Q: What are the two sequences?

A: The target is an acyl carrier protein from Actinomycetes: MATYDEILRELPQIINKVAGTPIGEITPDKALVNDLQIDSLSMVEIVLVAEDTFNVKIPDEDLKDLVTISEVAGYIEREQA

The starting binder is a nanobody: QVQLQESGGGLVQAGGSLRLSCAASGTDDPDNTVGWYRQAPGKERELVAGITSDGGTKYADSVKGRFTISRDNAKNTVYLQMNSLKPEDTAVYYCAVIDEDEEQPGSFSAYWGQGTQVTVSS

Computed backbone of the complex, before any changes:
């Protein structure tokens, strides 16, 4: 079971791998869409990889409320088995 | 509700070609973003190729130069032409239609097909 700090370290690596966004731009306060400009094709893949990595489900309806890296990481921590 | 039918999968020798089709129904917007994703046994589902509403295309590095995504809006169908196939391309291929929320930019709903098996033998 990953801690919040572990998720915050892993999530930027997933985003960099999938979308190519430079690691240095991916900080906890950044918005995935508005700041990092992650498109929907990449967002779908990022979620799939994160779900598999952390053994969690992130339905589209919950994802809509998760704007920043820190909010996504918090969701993942809470929803882990 | 958007419904998707993938077709064109099968067994093919390495170096061969297949053409996948994703026919969508239940939408009046033929310009949705569409992606082809694949999942090999024991791996996560990954983006292979996508086509956006404005006609932009995107490819995974592992398939660039070998796969081509295209769209026929008159038939509401997206194609994935797969050439020079390798055993590592063996996977279930899924089509996803991504319906962008007009009232909440950046929000979307993804609709998935049931998948079509592609098996590449050496």

Q: Where does it sit?

A: Its framework and CDR loops cover a mostly helical site. The target offers hydrophobic L41, M43, V44, L48 and L63, bordered by S40, S42 and charged residues including K17, D39, E45, D60 and K64. Numbering is sequential along each chain, with no antibody scheme. Every structure and binding effect here comes from computation, not measurement.

Q: What does T52L+Q104I+S107G do to the binder?

A: It is predicted to bind better and becomes the baseline. In CDR2, T52 only grazes target L41, whereas L52 packs against it, a natural hydrophobic pairing. In CDR3, I104 settles against target K64 as G107 withdraws from it. The credit cannot be divided among the mutations.

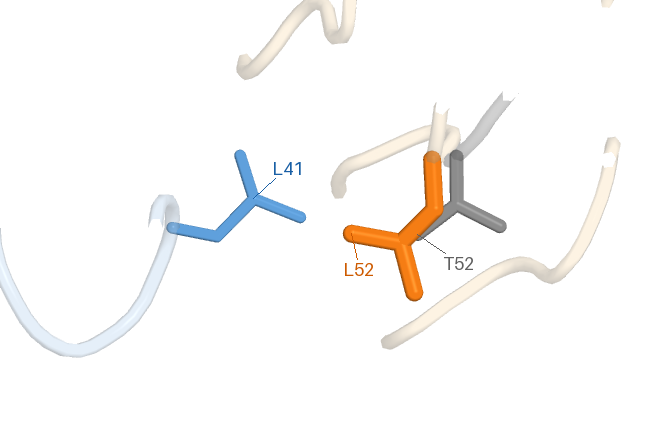
T52L beside target L41, with the old side chain gray, the new one orange and target residues blue. Each close-up shows one of several predicted models, with close polar atoms joined by dashes; the text goes by what most predictions agree on, which may be fewer bonds.

Q: And I98V+I104V+A110L, all in CDR3?

A: This scores far below the baseline. The shorter valines loosen their hold, V98 on target L41 and V44, and V104 on target K64. L110 reaches target V44, D60 and L63, but A110's backbone hydrogen bond to D60 disappears, as does binder L47's to target E45. The extra bulk may displace the binder.

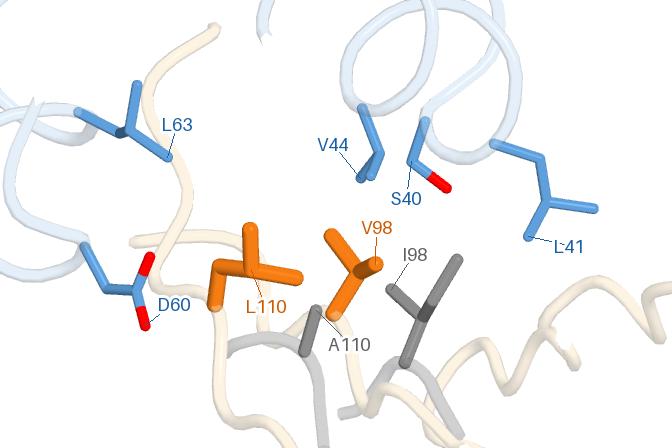
I98V and A110L with target S40, L41, V44, D60 and L63.

Q: How does P30D+I98V+D99E fare?

A: Predicted affinity is lower. V98 merely brushes target S40, L41 and V44, where I98 fits snugly. Binder positions 30, in CDR1, and 99, in CDR3, have no lasting target contact before or after, so any effect of theirs is presumably indirect.

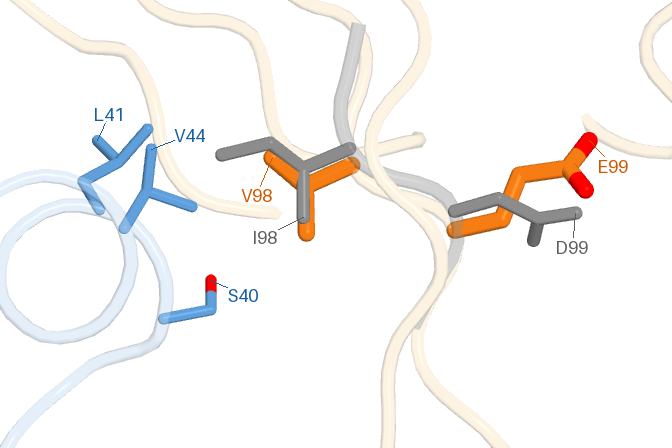
I98V and D99E with target S40, L41 and V44.

Q: What about T33A+E100A+G106R?

A: It is a predicted loss. In CDR1, A33 keeps threonine's contact with target L41. In CDR3, R106 reaches target V67 and hydrogen-bonds to the backbone of K64, but alanine cannot replace E100's hydrogen bond and packing with target S40. Losing that polar anchor may outweigh the new contacts.

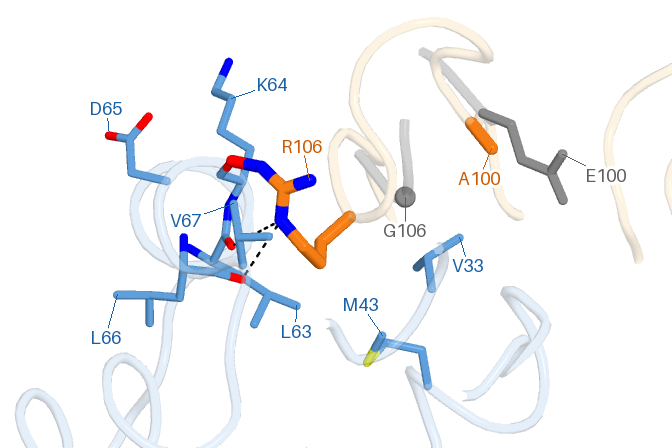
G106R and E100A with target residues including L63, K64 and V67.

Q: What comes of G50A+I98W?

A: The design is predicted to bind much worse, and no reliable pose emerges. In the baseline, G50 of CDR2 lies beside target L41, and I98 rests on target S40, L41 and V44. Crowding is plausible, especially from tryptophan's large rings.

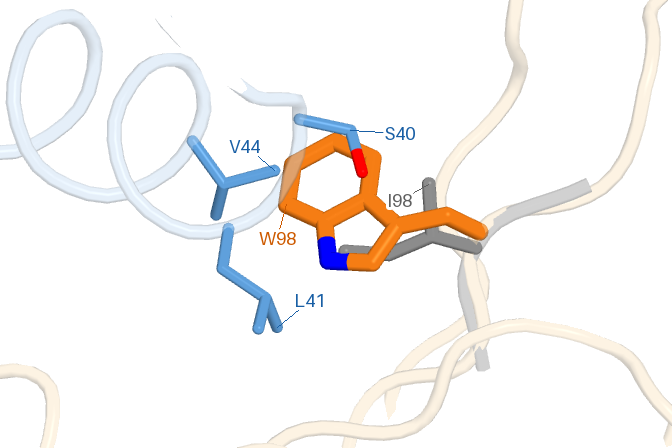
I98W overlaid on the earlier design's pose, with target S40, L41 and V44.

Q: And I98V+F108L?

A: The pair scores about level with the baseline, which stays. V98 again sits loosely over target S40, L41 and V44. In CDR3, L108 keeps phenylalanine's contacts with target M43, V44 and L63 and trades D60 for S40, so this hydrophobic patch appears not to need an aromatic ring.

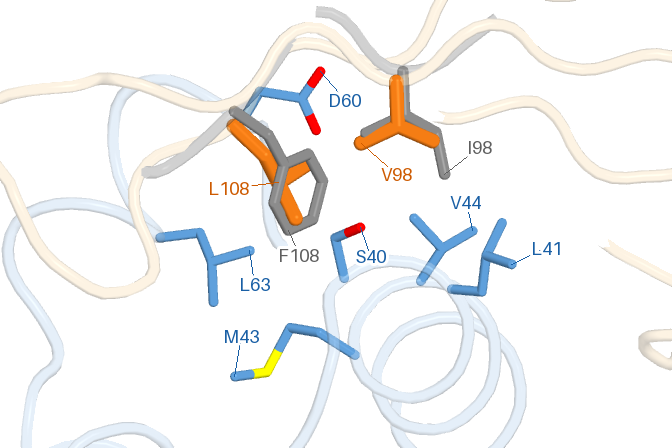
F108L and I98V with target S40, L41, M43, V44, D60 and L63.

Q: How about P105W+F108Y?

A: These are predicted to be harmful. In CDR3, W105 leans on target V33 and N34, which proline only skims, and Y108 meets the same residues as F108. The contacts do not explain the result, though losing proline's rigidity or putting a hydroxyl by a hydrophobic patch could be costly.

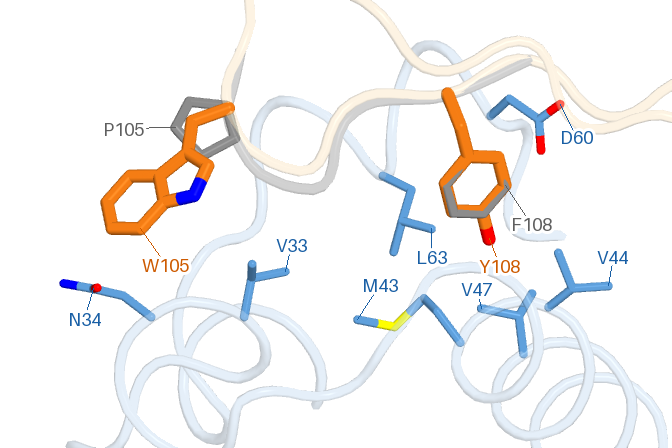
F108Y and P105W with target residues including V33, N34, M43, V44 and L63.

Q: What happens with T33A+F108L?

A: This is a predicted gain and the new baseline. A33 stays against target L41, while L108 covers target S40, M43, V44 and L63. Binder P105 picks up target N34, although I98 eases off target S40 and L41. Both mutations appear earlier with other partners and no gain, so those partners may mask a benefit, or the two may work together.

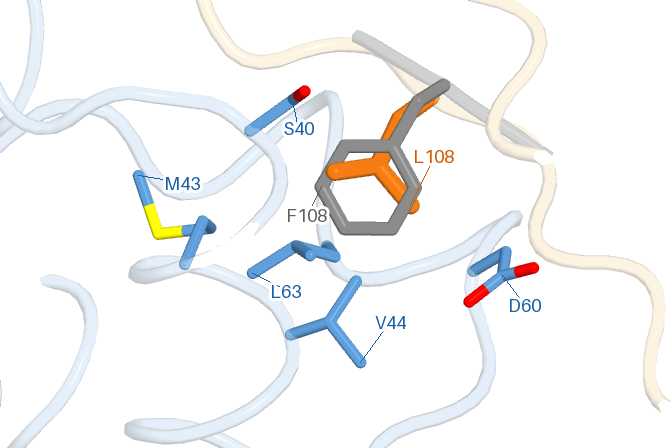
F108L with target S40, M43, V44, D60 and L63.

Q: What does D99R+S109F do?

A: It scores below the baseline. In CDR3, S109 hardly reaches target D60, and F109 lies against target K64. R99, like the aspartate, has no stable target contact, yet neighboring E100 loses its hydrogen bond and packing with target S40. The charge reversal may rearrange the loop.

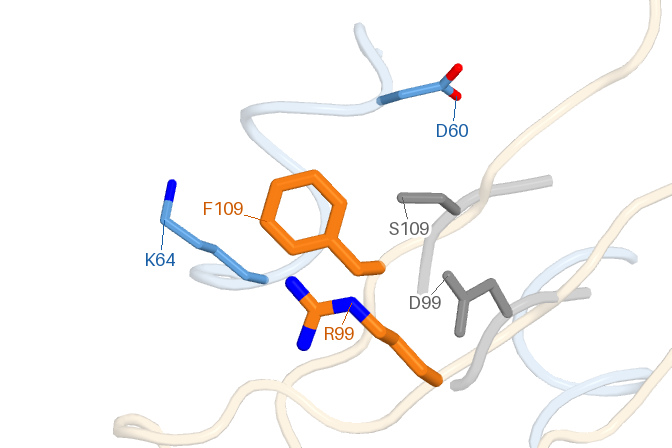
S109F and D99R with target D60 and K64.

Q: And V34F+I98L+G106A?

A: The variant is predicted to bind worse. L98 packs more closely on target S40, L41 and V44, while F34 in CDR1 and A106 remain marginal contacts. However, binder A33 loses target L41, and L108 loses target M43 and L63. Tightening one spot seems to loosen others.

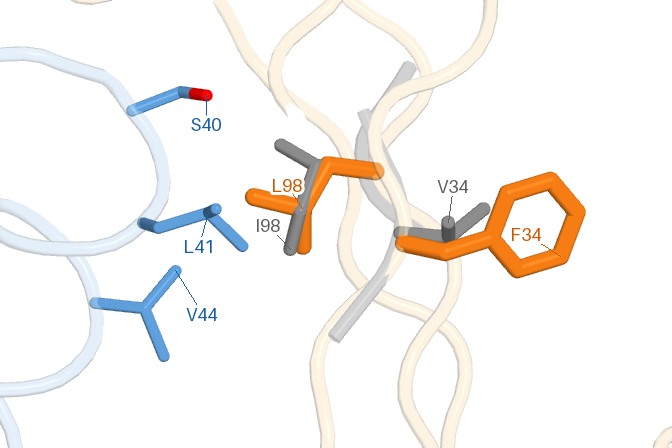
I98L and V34F with target S40, L41 and V44.

Q: How does P30E+I98V+S109F compare?

A: Predicted affinity is essentially unchanged, so the baseline stands. E30 stays clear of the target, and V98 touches it as lightly as I98 now does. F109 packs against target D60, while binder K58 slips off target L41.

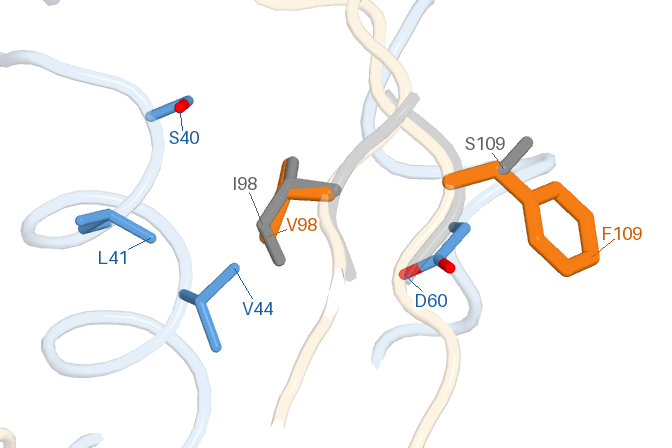
I98V and S109F with target S40, L41, V44 and D60.

Q: What about D28I+N32D?

A: They are predicted to be harmless, but are not carried forward. Neither CDR1 position makes sustained contact with the target before or after, which probably explains the tolerance for changes in charge.

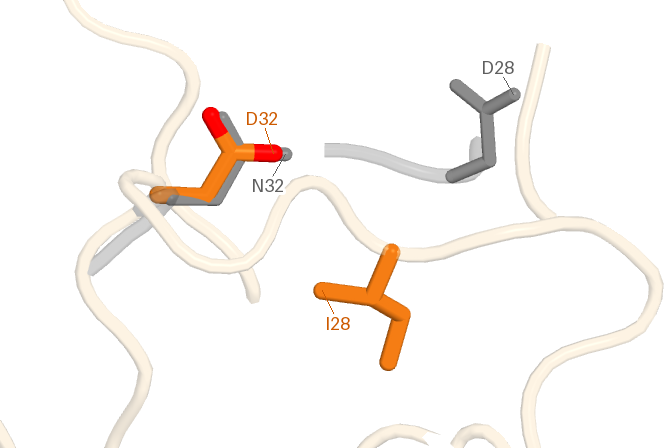
D28I and N32D, with no target residue near enough to draw.

Q: And A33K+G35Y, also in CDR1?

A: This is a large predicted loss, with no trustworthy pose. In the baseline, A33 packs against target L41 and G35 lies just beside it. A long, charged lysine and a bulky tyrosine probably leave that leucine too little room.

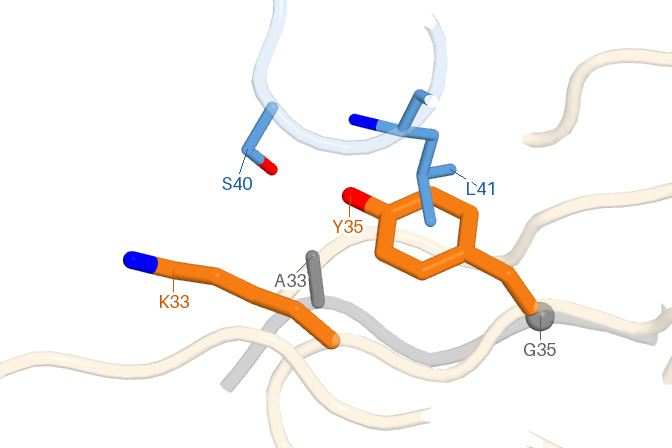
G35Y and A33K overlaid on the earlier design's pose, with target S40 and L41.

Q: What comes of I104W+L108P?

A: It scores far below the baseline. Position 104 swings from target K64 to V33, S40 and M43, while P108 gives up leucine's packing and only grazes target D60 and L63. Binder A110 also loses its backbone hydrogen bond to target D60. Proline's constrained backbone and tryptophan's bulk may reshape CDR3.

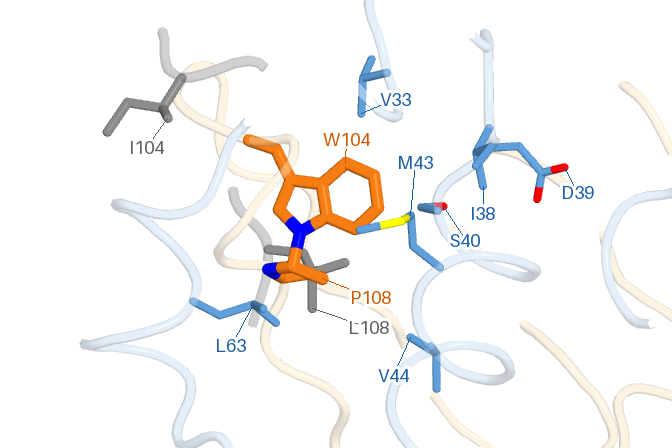
L108P and I104W with target residues including V33, S40, M43, V44 and L63.

Q: How does G35D+K58R fare?

A: Predicted affinity is much lower, and the pose is uncertain. In the baseline, K58 of CDR2 forms a salt bridge with target D39, hydrogen-bonds to S42 and lies along L41. Arginine keeps the charge but changes the geometry, while D35 would put a charge beside hydrophobic target L41. Either could be responsible.

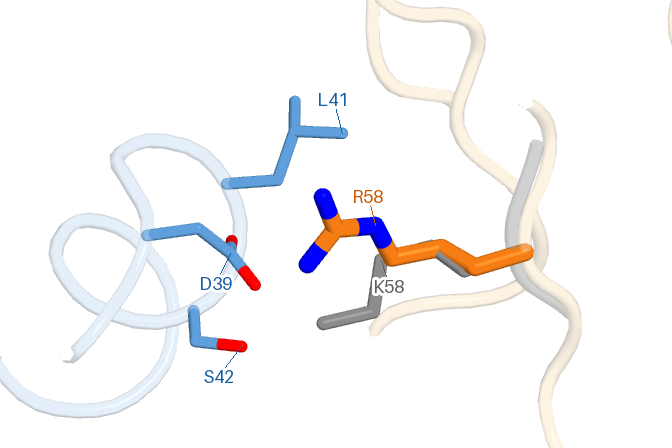
K58R overlaid on the earlier design's pose, with target D39, L41 and S42.

Q: What about I98V+S109F on their own?

A: The outcome is predicted to be neutral, and the baseline is kept. V98 gains packing on target L41 as binder K58 loses it, and F109, like serine, only skims target D60. Since the version with P30E also scores level, that mutation seems to matter little. The tolerance for this pair also points toward position 99 in the D99R+S109F step.

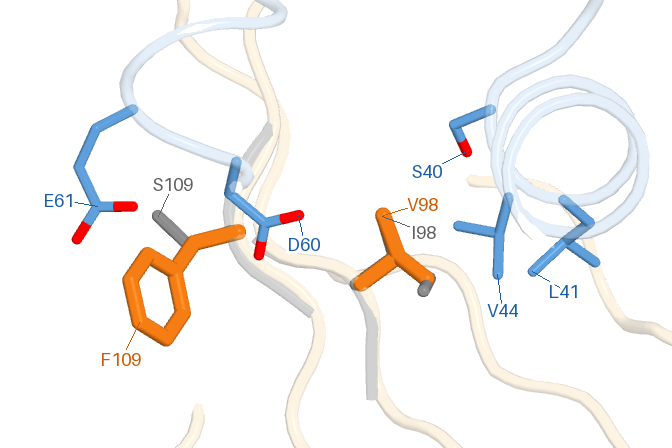
I98V and S109F with target S40, L41, V44, D60 and E61.

Q: And A33P+P105G+L108N?

A: The design is predicted to bind far worse. P33 still meets target L41, but polar N108 abandons leucine's packing on target M43, V44 and L63. G105 trades proline's contacts with target V33 and N34 for a backbone hydrogen bond to K64, and binder G106 bonds to the backbone of target L63 and L66. Those bonds apparently cannot make up for the lost packing.

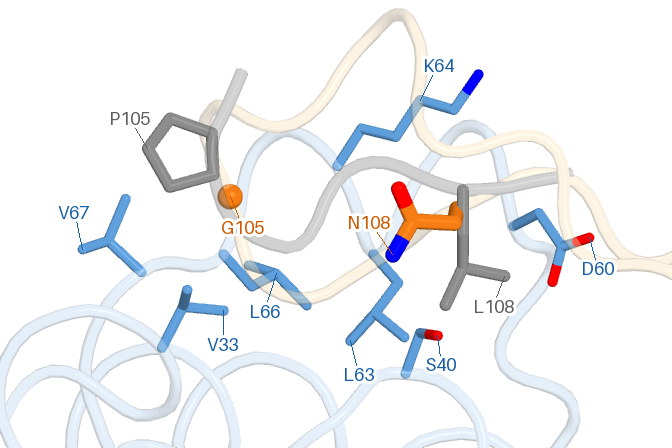
L108N and P105G with target residues including V33, S40, D60, L63 and K64.

Q: What does A33Y+V34L+L52Y do?

A: It is predicted to be very harmful. Y33 adds target S40 to its contact with L41, Y52 keeps leucine's packing on target D39 and L41 and adds a hydrogen bond to D39, and L34 stays peripheral. These contacts do not account for the loss, though two large rings near target L41 may strain the fit.

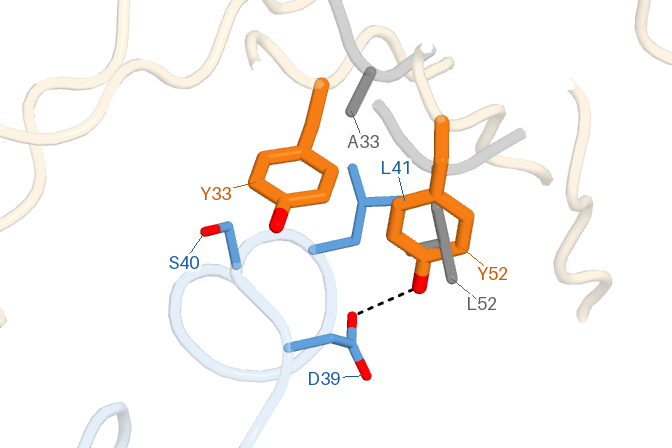
L52Y and A33Y with target D39, S40 and L41.

Q: How about I98Q+G106M?

A: This scores far below the baseline, without a dependable pose. In the baseline, I98 lies lightly over target S40, L41 and V44, and G106 is near target V33 and L63. Glutamine's amide may suit that largely nonpolar surface poorly, and methionine may restrict a loop that benefits from glycine.

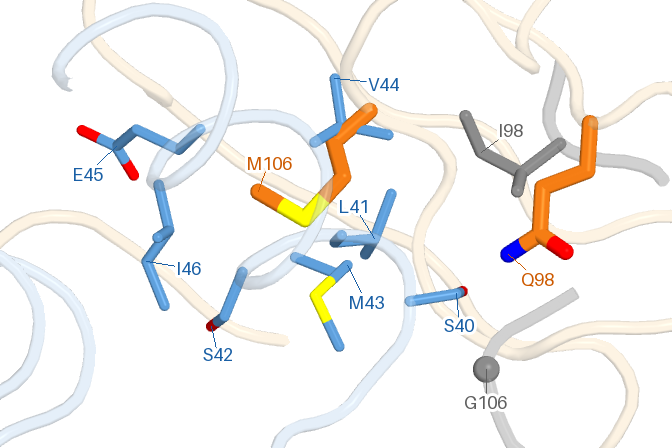
G106M and I98Q overlaid on the earlier design's pose, with target residues including S40, L41 and V44.

Q: Which design comes out best overall?

A: The one carrying T33A+T52L+Q104I+S107G+F108L. It is predicted to bind better than the start, and its interface is modelled with confidence.

Its sequence is: QVQLQESGGGLVQAGGSLRLSCAASGTDDPDNAVGWYRQAPGKERELVAGILSDGGTKYADSVKGRFTISRDNAKNTVYLQMNSLKPEDTAVYYCAVIDEDEEIPGGLSAYWGQGTQVTVSS

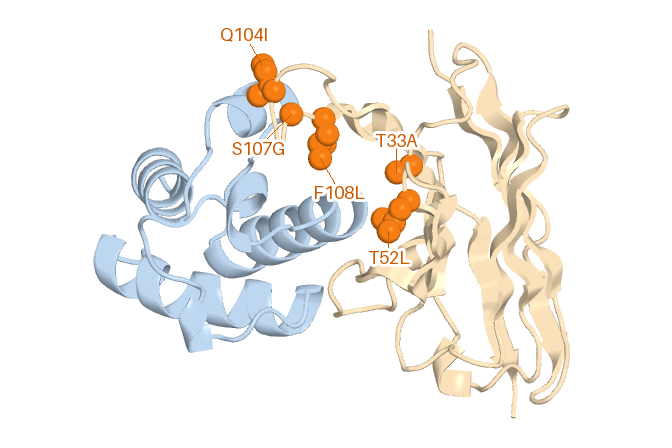
The final complex, target pale blue and binder pale orange, with side chains that differ from the start as orange spheres.

Q: What does this target want from a binder?

A: The predictions favor compact, nonpolar side chains around its hydrophobic residues. Target L41 is enclosed by the binder's A33, L47 and L52, with glycines at 35 and 50 apparently leaving room. Binder L108 covers target M43, V44 and L63, while framework Y37, R45 and W112 extend the packing over target V44 and L48. Isoleucine or valine suits binder position 98, I104 rests on target K64, and P105 on target V33 and N34.

Polar partners surround this core: binder K58 with target D39 and S42, binder E100 with target S40, and binder E44 with target K17. Hydrogen bonds involving the backbone join binder Y37, L47 and A110 to target L41, E45 and D60, respectively. The framework residues are never varied, so their roles rest on the modelled structure alone.

The predictions disfavor bulk or charge at binder positions 33 and 35, tryptophan or glutamine at 98, proline or polar residues at 108, and replacing D99, E100 or G106. Because mutations always come in groups, these are inferences. Added contacts often accompany a predicted loss here, so the favored designs keep the hydrophobic fit and its polar anchors together.